# Tuning a nanobody against ribosomal protein bL21

A glutamate on a β-strand stands out at this site on bL21, a protein of the bacterial large ribosomal subunit. Our starting nanobody surrounds it with hydroxyl groups.

Target sequence: MYAIIRDRGMQYRVEPGQVLTIDLISAEPGSQIELGEVLLVGDAEQVKVGSPLVEGAVVRAEVLGEQKGDKIVVFRYRNKTRYRRRTGHRQRYTKIRISEIVA

Starting nanobody: QVQLQESGGGLVQAGGSLRLSCAASGRTGSIYSMGWFRQAPGKEREFVTAISWRTGSTNYADSVKGRFTISRDNAKNTAYLQMNSLKPEDTAVYYCAGAPLYGATSPRNYKYWGQGTQVTVSS

The predicted pose of the binder on its target:
Amino acid sequence: MYAIIRDRGMQYRVEPGQVLTIDLISAEPGSQIELGEVLLVGDAEQVKVGSPLVEGAVVRAEVLGEQKGDKIVVFRYRNKTRYRRRTGHRQRYTKIRISEIVA
Amino acid sequence: QVQLQESGGGLVQAGGSLRLSCAASGRTGSIYSMGWFRQAPGKEREFVTAISWRTGSTNYADSVKGRFTISRDNAKNTAYLQMNSLKPEDTAVYYCAGAPLYGATSPRNYKYWGQGTQVTVSS
């Protein structure tokens, strides 16, 4: 069984046992969360498509911890001096393990 | 779009009880869980409790476990907070909040907010 979920504007295809990275949430490692924006649930026999959400569907997950993304560099350019300035940034994420898809 | 309206706040003596209500209206389909936060003067808004609309799962801050009970009425799109054995430390503005997931405890993960209702517990 798999689902397509939406979380804060991003879509993910998920299966039980899968580890994935989502935008940071405030939850302790080891705690349980529920992701309620389920767009589709499918298996080998059937597909349920939401309008826009599959009614009654939920994805349960365990929080594994925080993860930082890759460092990105922002360049700035000044006309009169041809000066370049670099600024580093790392996006923060939450790592989760999918425990259950309830349809 | 989505509006949350708290009611039921007031003044009560220590050891007393109050029941807060939070009615959701508008496009409520984007609310997966409802929770309560509170803010005392000079302090940050803190998590009190939340309930999953879908599963009925509940979570409570340690400071209120055994005294507060969250519930909901799906037909009325209303969450309730029964507050028993109230203490002066429970004095705060109580805010209802809604989120598209369940399990988060920071105000930053809640998208919709009510205006707040004052709860004052006198000794």

That glutamate is target E34, which hydrogen-bonds to binder Y32 in CDR1 and S52, T55 and S57 in CDR2. The binder's CDR3 lies across target I25, S26 and L35. Numbering runs sequentially along each chain, without an antibody numbering scheme.

All structures and mutation effects here are inferred from computed models of the complex, and none is measured. Each candidate is compared with its parent, the best design up to that point.

## S to D at position 52, T to S at 55, L to N at 101

With these mutations in place, the binder is predicted to fall far short of the parent, and it has no reliable pose. Binder S52 and T55 hydrogen-bond to target E34 in the parent, while L101 rests against target I25 and L35. Aspartate may repel the glutamate, and polar asparagine is a poor match for the greasy pair, but their effects cannot be separated.

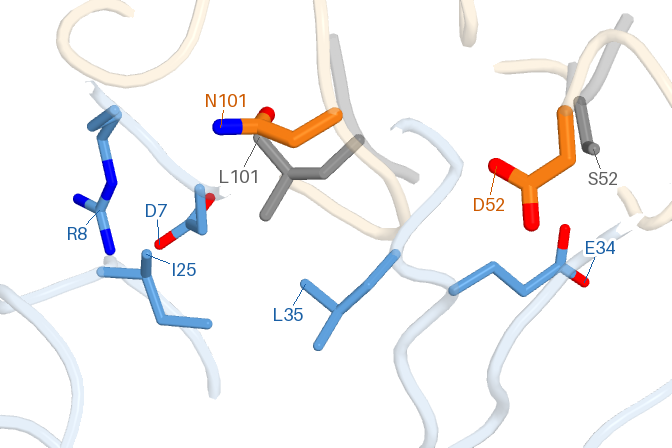
L to N at 101 and S to D at 52, overlaid on the parent's pose near target I25, E34 and L35, with old side chains gray, new ones orange and target residues blue. Each close-up shows one of several predicted models, with close polar atoms joined by dashes; the text goes by what most predictions agree on, which may be fewer bonds.

## R to S at position 54, S to N at 106

Against the parent, this candidate loses on predicted affinity. Binder R54 lies against target G56 and hydrogen-bonds to its backbone, whereas the short serine makes no lasting contact. Binder N106 touches target S26 but lacks the backbone hydrogen bond that S106 makes. Either loss could matter.

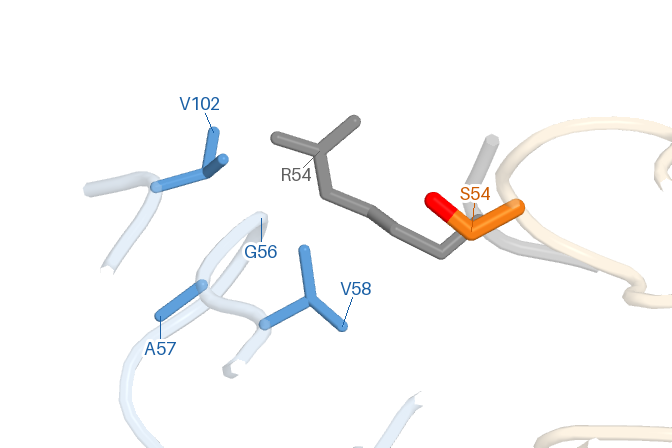
R to S at 54, near target G56, A57 and V58.

## L to I at position 101, N to D at 109

Introducing these mutations is expected to leave binding about the same. Binder I101 covers target I25 and L35 as leucine does. Binder D109 keeps asparagine's hydrogen bonds to target S26 and adds a salt bridge to target R8, with no evident net gain. The parent stays.

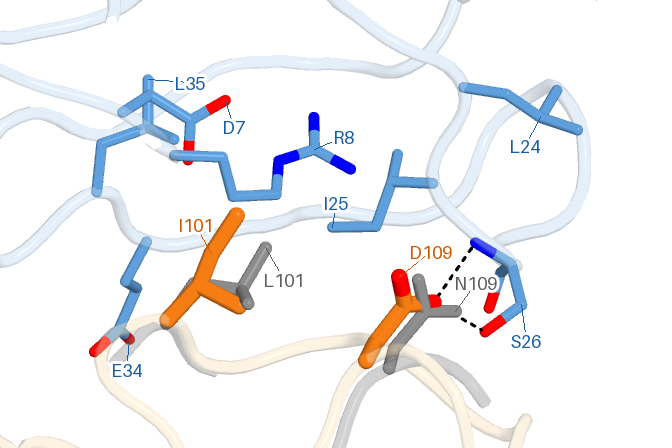
N to D at 109 and L to I at 101, with target R8, I25, S26 and L35.

## A to I at position 104, N to D at 109

Carrying this pair, the nanobody is predicted to be a stronger binder, and it becomes the parent. Binder A104 only grazes target S26, but isoleucine reaches target I25. D109 keeps the S26 hydrogen bonds, this time without the salt bridge. Elsewhere, binder T55 replaces Y32 against target V58. The added hydrophobic contact is a plausible explanation, although neither mutation is tested alone.

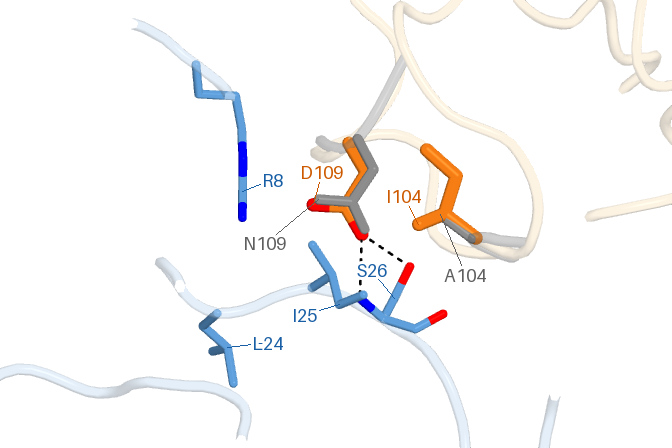
N to D at 109 and A to I at 104, with target R8, I25 and S26.

## S to L at position 52, S to R at 57

Modelled binding by this candidate trails the parent's by far, and no convincing pose emerges. Both binder serines donate hydrogen bonds to target E34. Leucine cannot do so, and arginine, despite its complementary charge, may be too long for the space.

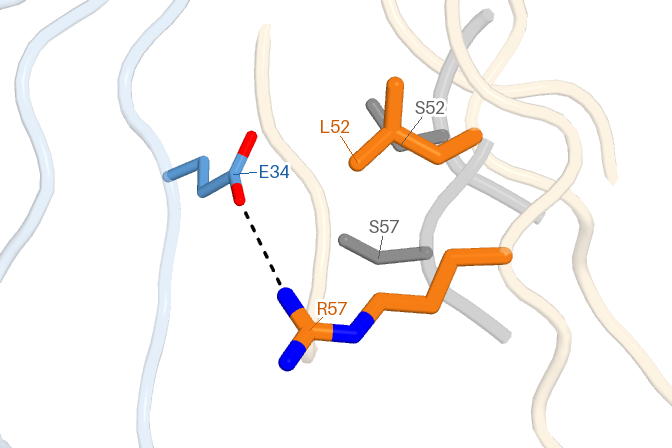
S to R at 57 and S to L at 52, around target E34.

## S to G at position 52, G to L at 103, I to V at 104

With these three in place, the binder appears in the model to underperform the parent badly, and its placement is uncertain. Glycine removes a hydroxyl from beside target E34, and valine shortens the reach toward target I25. Binder G103 skims target S26, A27, Q32 and I33, where leucine may not fit.

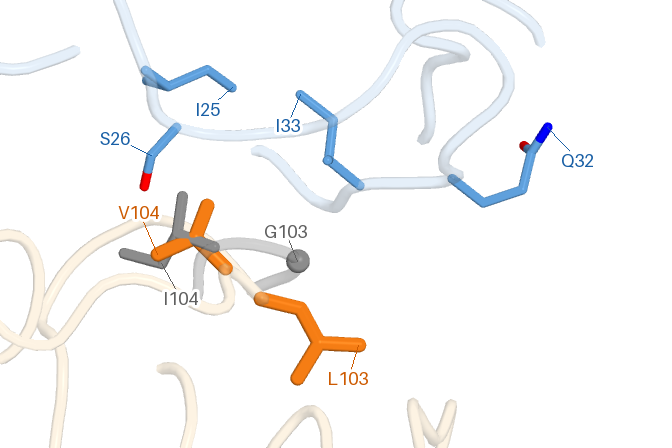
G to L at 103 and I to V at 104, near target I25, S26, Q32 and I33.

## S to V at position 57, D to N at 109

Against the parent, this candidate loses heavily on predicted affinity. Binder V57 merely brushes target E34, where serine forms a hydrogen bond. Binder N109 makes the same contacts as aspartate, so suspicion falls on the missing hydroxyl. Packing also shifts elsewhere, with binder L101 leaving target I25.

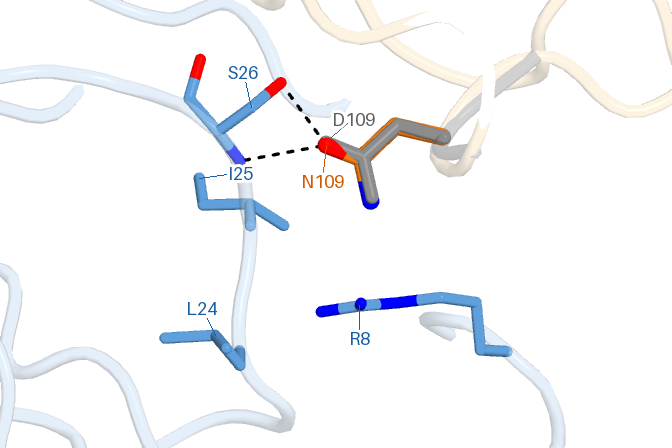
D to N at 109, beside target R8, I25 and S26.

## Y to I at position 32, T to S at 55

Introducing these mutations is predicted to lower binding. Binder I32 still meets target G36 but gives up tyrosine's hydrogen bond and packing with target E34. Binder S55 keeps its hydrogen bond to E34 but, lacking threonine's methyl group, no longer packs against it or target V58. Both leave the glutamate less enclosed.

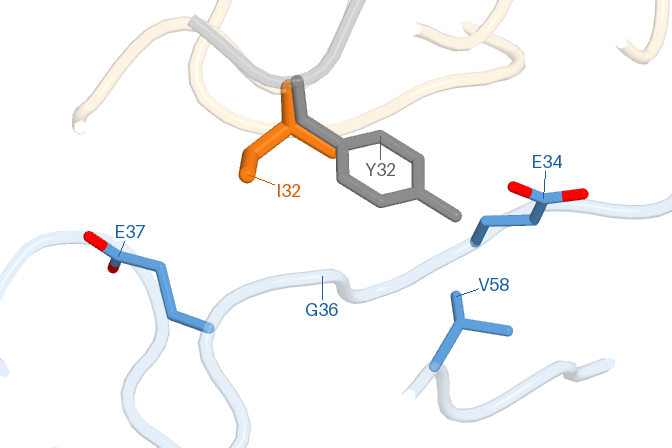
Y to I at 32, near target E34, G36 and V58.

## S to Y at position 57, T to V at 105, S to Y at 106

Carrying these mutations, the nanobody is expected to be a much weaker binder. Binder Y57 leans on target R60 instead of bonding to E34. Binder V105 and Y106 lose all the hydrogen bonds their predecessors make to target S26, leaving only nonbonded contact. Two polar anchors are thus disturbed at once.

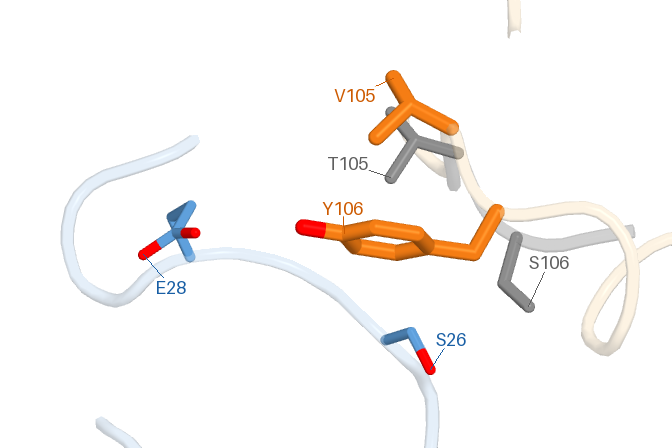
T to V at 105 and S to Y at 106, near target S26 and E28.

## G to L at position 103, I to L at 104

Predicted binding by this candidate lags far behind the parent's, with no settled pose. Binder S52 is intact this time, so changes at these two CDR3 positions suffice. Leucine may crowd target Q32 and I33 at position 103, or fit target I25 less well at 104.

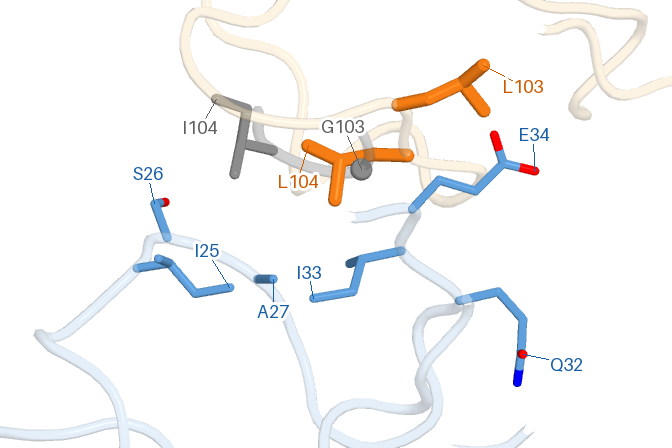
G to L at 103 and I to L at 104, near target I25, Q32 and I33.

## R to N at position 54, Y to F at 102, K to D at 111

With these in place, the binder is predicted to roughly match the parent, which is retained. In this parent, binder R54 lies on target G56 and V58 and hydrogen-bonds to the A57 backbone. Asparagine keeps just the bond. Binder F102 preserves tyrosine's backbone hydrogen bond and packing with target E34, suggesting that this hydroxyl is dispensable. Binder position 111 makes no lasting contact either way.

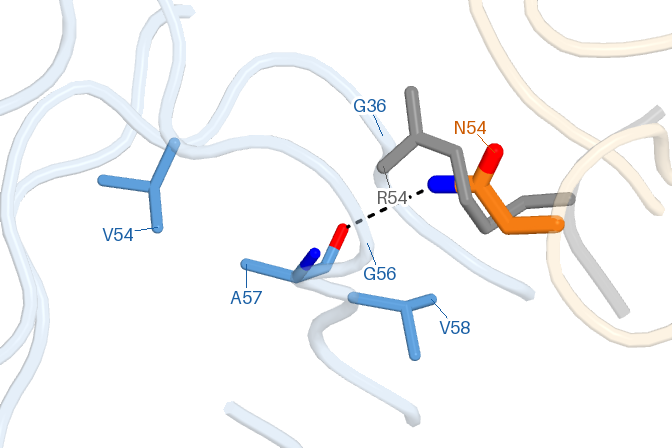
R to N at 54, near target G56, A57 and V58.

## G to N at position 103, I to F at 104

Against the parent, this candidate loses by a wide margin on computed affinity and has no dependable pose. Like leucine, asparagine adds bulk where the binder loop passes close to target Q32 and I33. Phenylalanine may also be too large beside target I25.

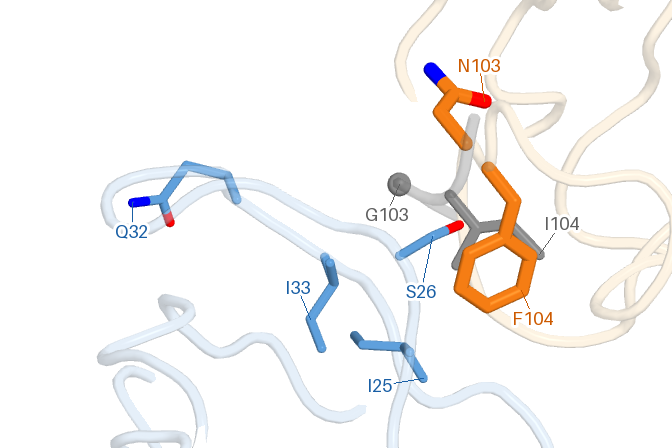
I to F at 104 and G to N at 103, near target I25, Q32 and I33.

## S to Y at position 52, S to Q at 106

Introducing this pair is predicted to lower binding sharply, leaving the pose unresolved. Tyrosine keeps a hydroxyl at binder position 52, but probably holds it too far out to bond with target E34. Glutamine may also disturb the binder's backbone hydrogen bond to target S26.

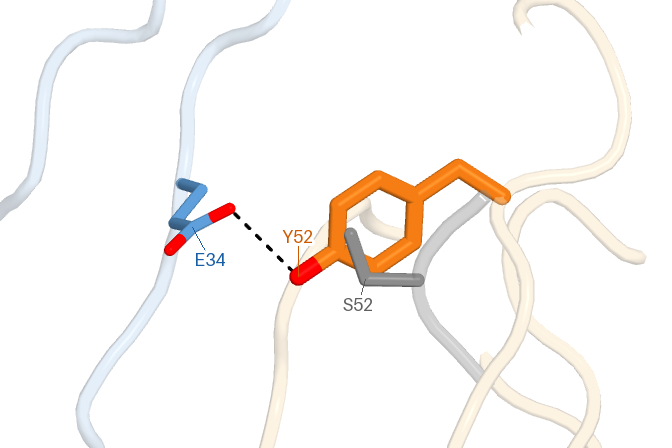
S to Y at 52, beside target E34.

## G to Y at position 29, P to R at 100, Y to F at 102

Carrying these mutations, the nanobody is predicted to be a stronger binder, and it becomes the parent. Binder P100 only grazes target G36 in the previous parent. Arginine forms a salt bridge with target E37 and a backbone hydrogen bond with G36, plausibly using the amide hydrogen that proline lacks. Binder F102 keeps its contacts with target E34, while Y29 makes no lasting contact, and G29 only brushes target L53. R100 is the likeliest contributor, though it is not tested alone.

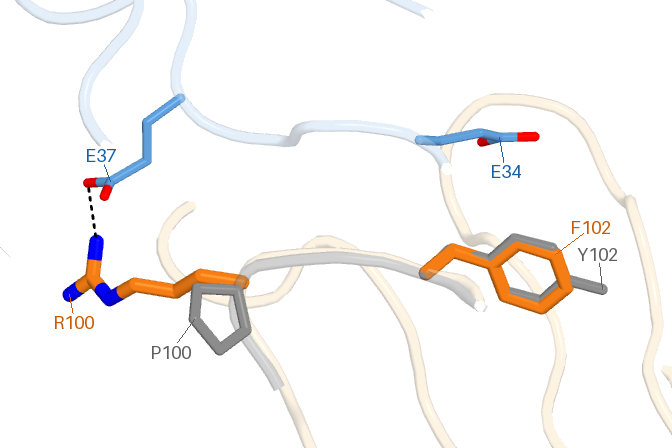
Y to F at 102 and P to R at 100, with target E34 and E37.

## Y to H at position 32, S to R at 52, F to D at 102

Modelled binding by this candidate falls far below the parent's, and no reliable pose is found. All three original binder residues touch target E34. Histidine shortens the reach, arginine may crowd the site, and aspartate puts a like charge beside the glutamate.

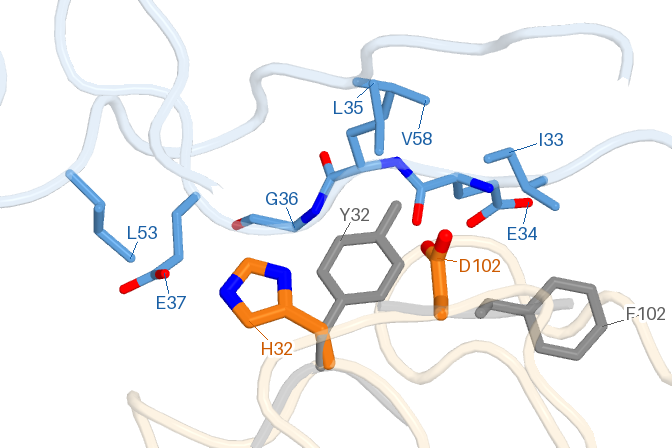
F to D at 102 and Y to H at 32, overlaid on the parent's pose near target E34, G36 and V58.

## L to M at position 101, F to I at 102, I to F at 104

With these in place, the binder is predicted to underperform the parent severely, without a clear pose. The original binder residues cover target I25, L35 and E34. All three replacements are hydrophobic, which suggests that shape matters too, though no single culprit can be identified.

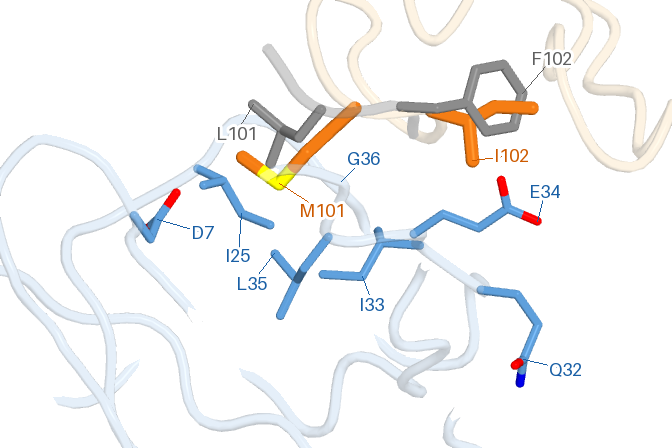
L to M at 101 and F to I at 102, near target I25, E34 and L35.

## The final design

The best design carries G to Y at position 29, P to R at 100, Y to F at 102, A to I at 104 and N to D at 109. It is predicted to bind far better than the starting nanobody, with a confidently modelled interface.

Final sequence: QVQLQESGGGLVQAGGSLRLSCAASGRTYSIYSMGWFRQAPGKEREFVTAISWRTGSTNYADSVKGRFTISRDNAKNTAYLQMNSLKPEDTAVYYCAGARLFGITSPRDYKYWGQGTQVTVSS

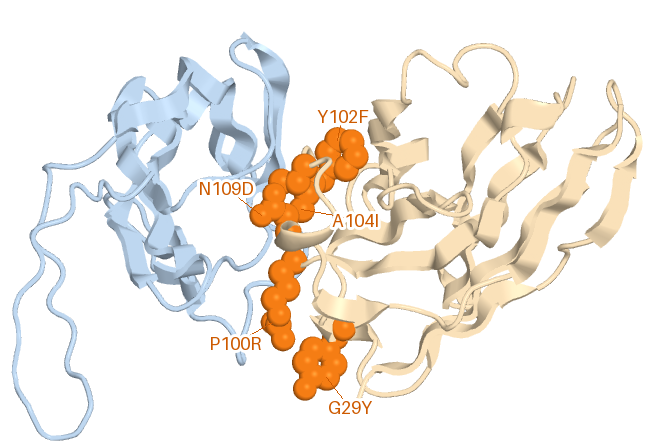
The final complex, with the target pale blue, the binder pale orange and the side chains that differ from the start as orange spheres.

## What this target wants

The predictions favor enclosing target E34 with hydroxyls from binder Y32, S52, T55 and S57, plus an aromatic ring at 102. At target I25 and L35, they favor leucine or isoleucine at binder position 101 and isoleucine at 104. Target S26 is best served by binder T105, S106 and aspartate or asparagine at 109. Arginine at binder position 100 complements target G36 and E37, while arginine or asparagine at 54 can reach the target backbone.

The predictions argue against replacing binder S52 or S57, adding a side chain at G103, or placing acidic groups beside target E34. Every candidate making such a change is predicted to bind far worse, although each carries other mutations too.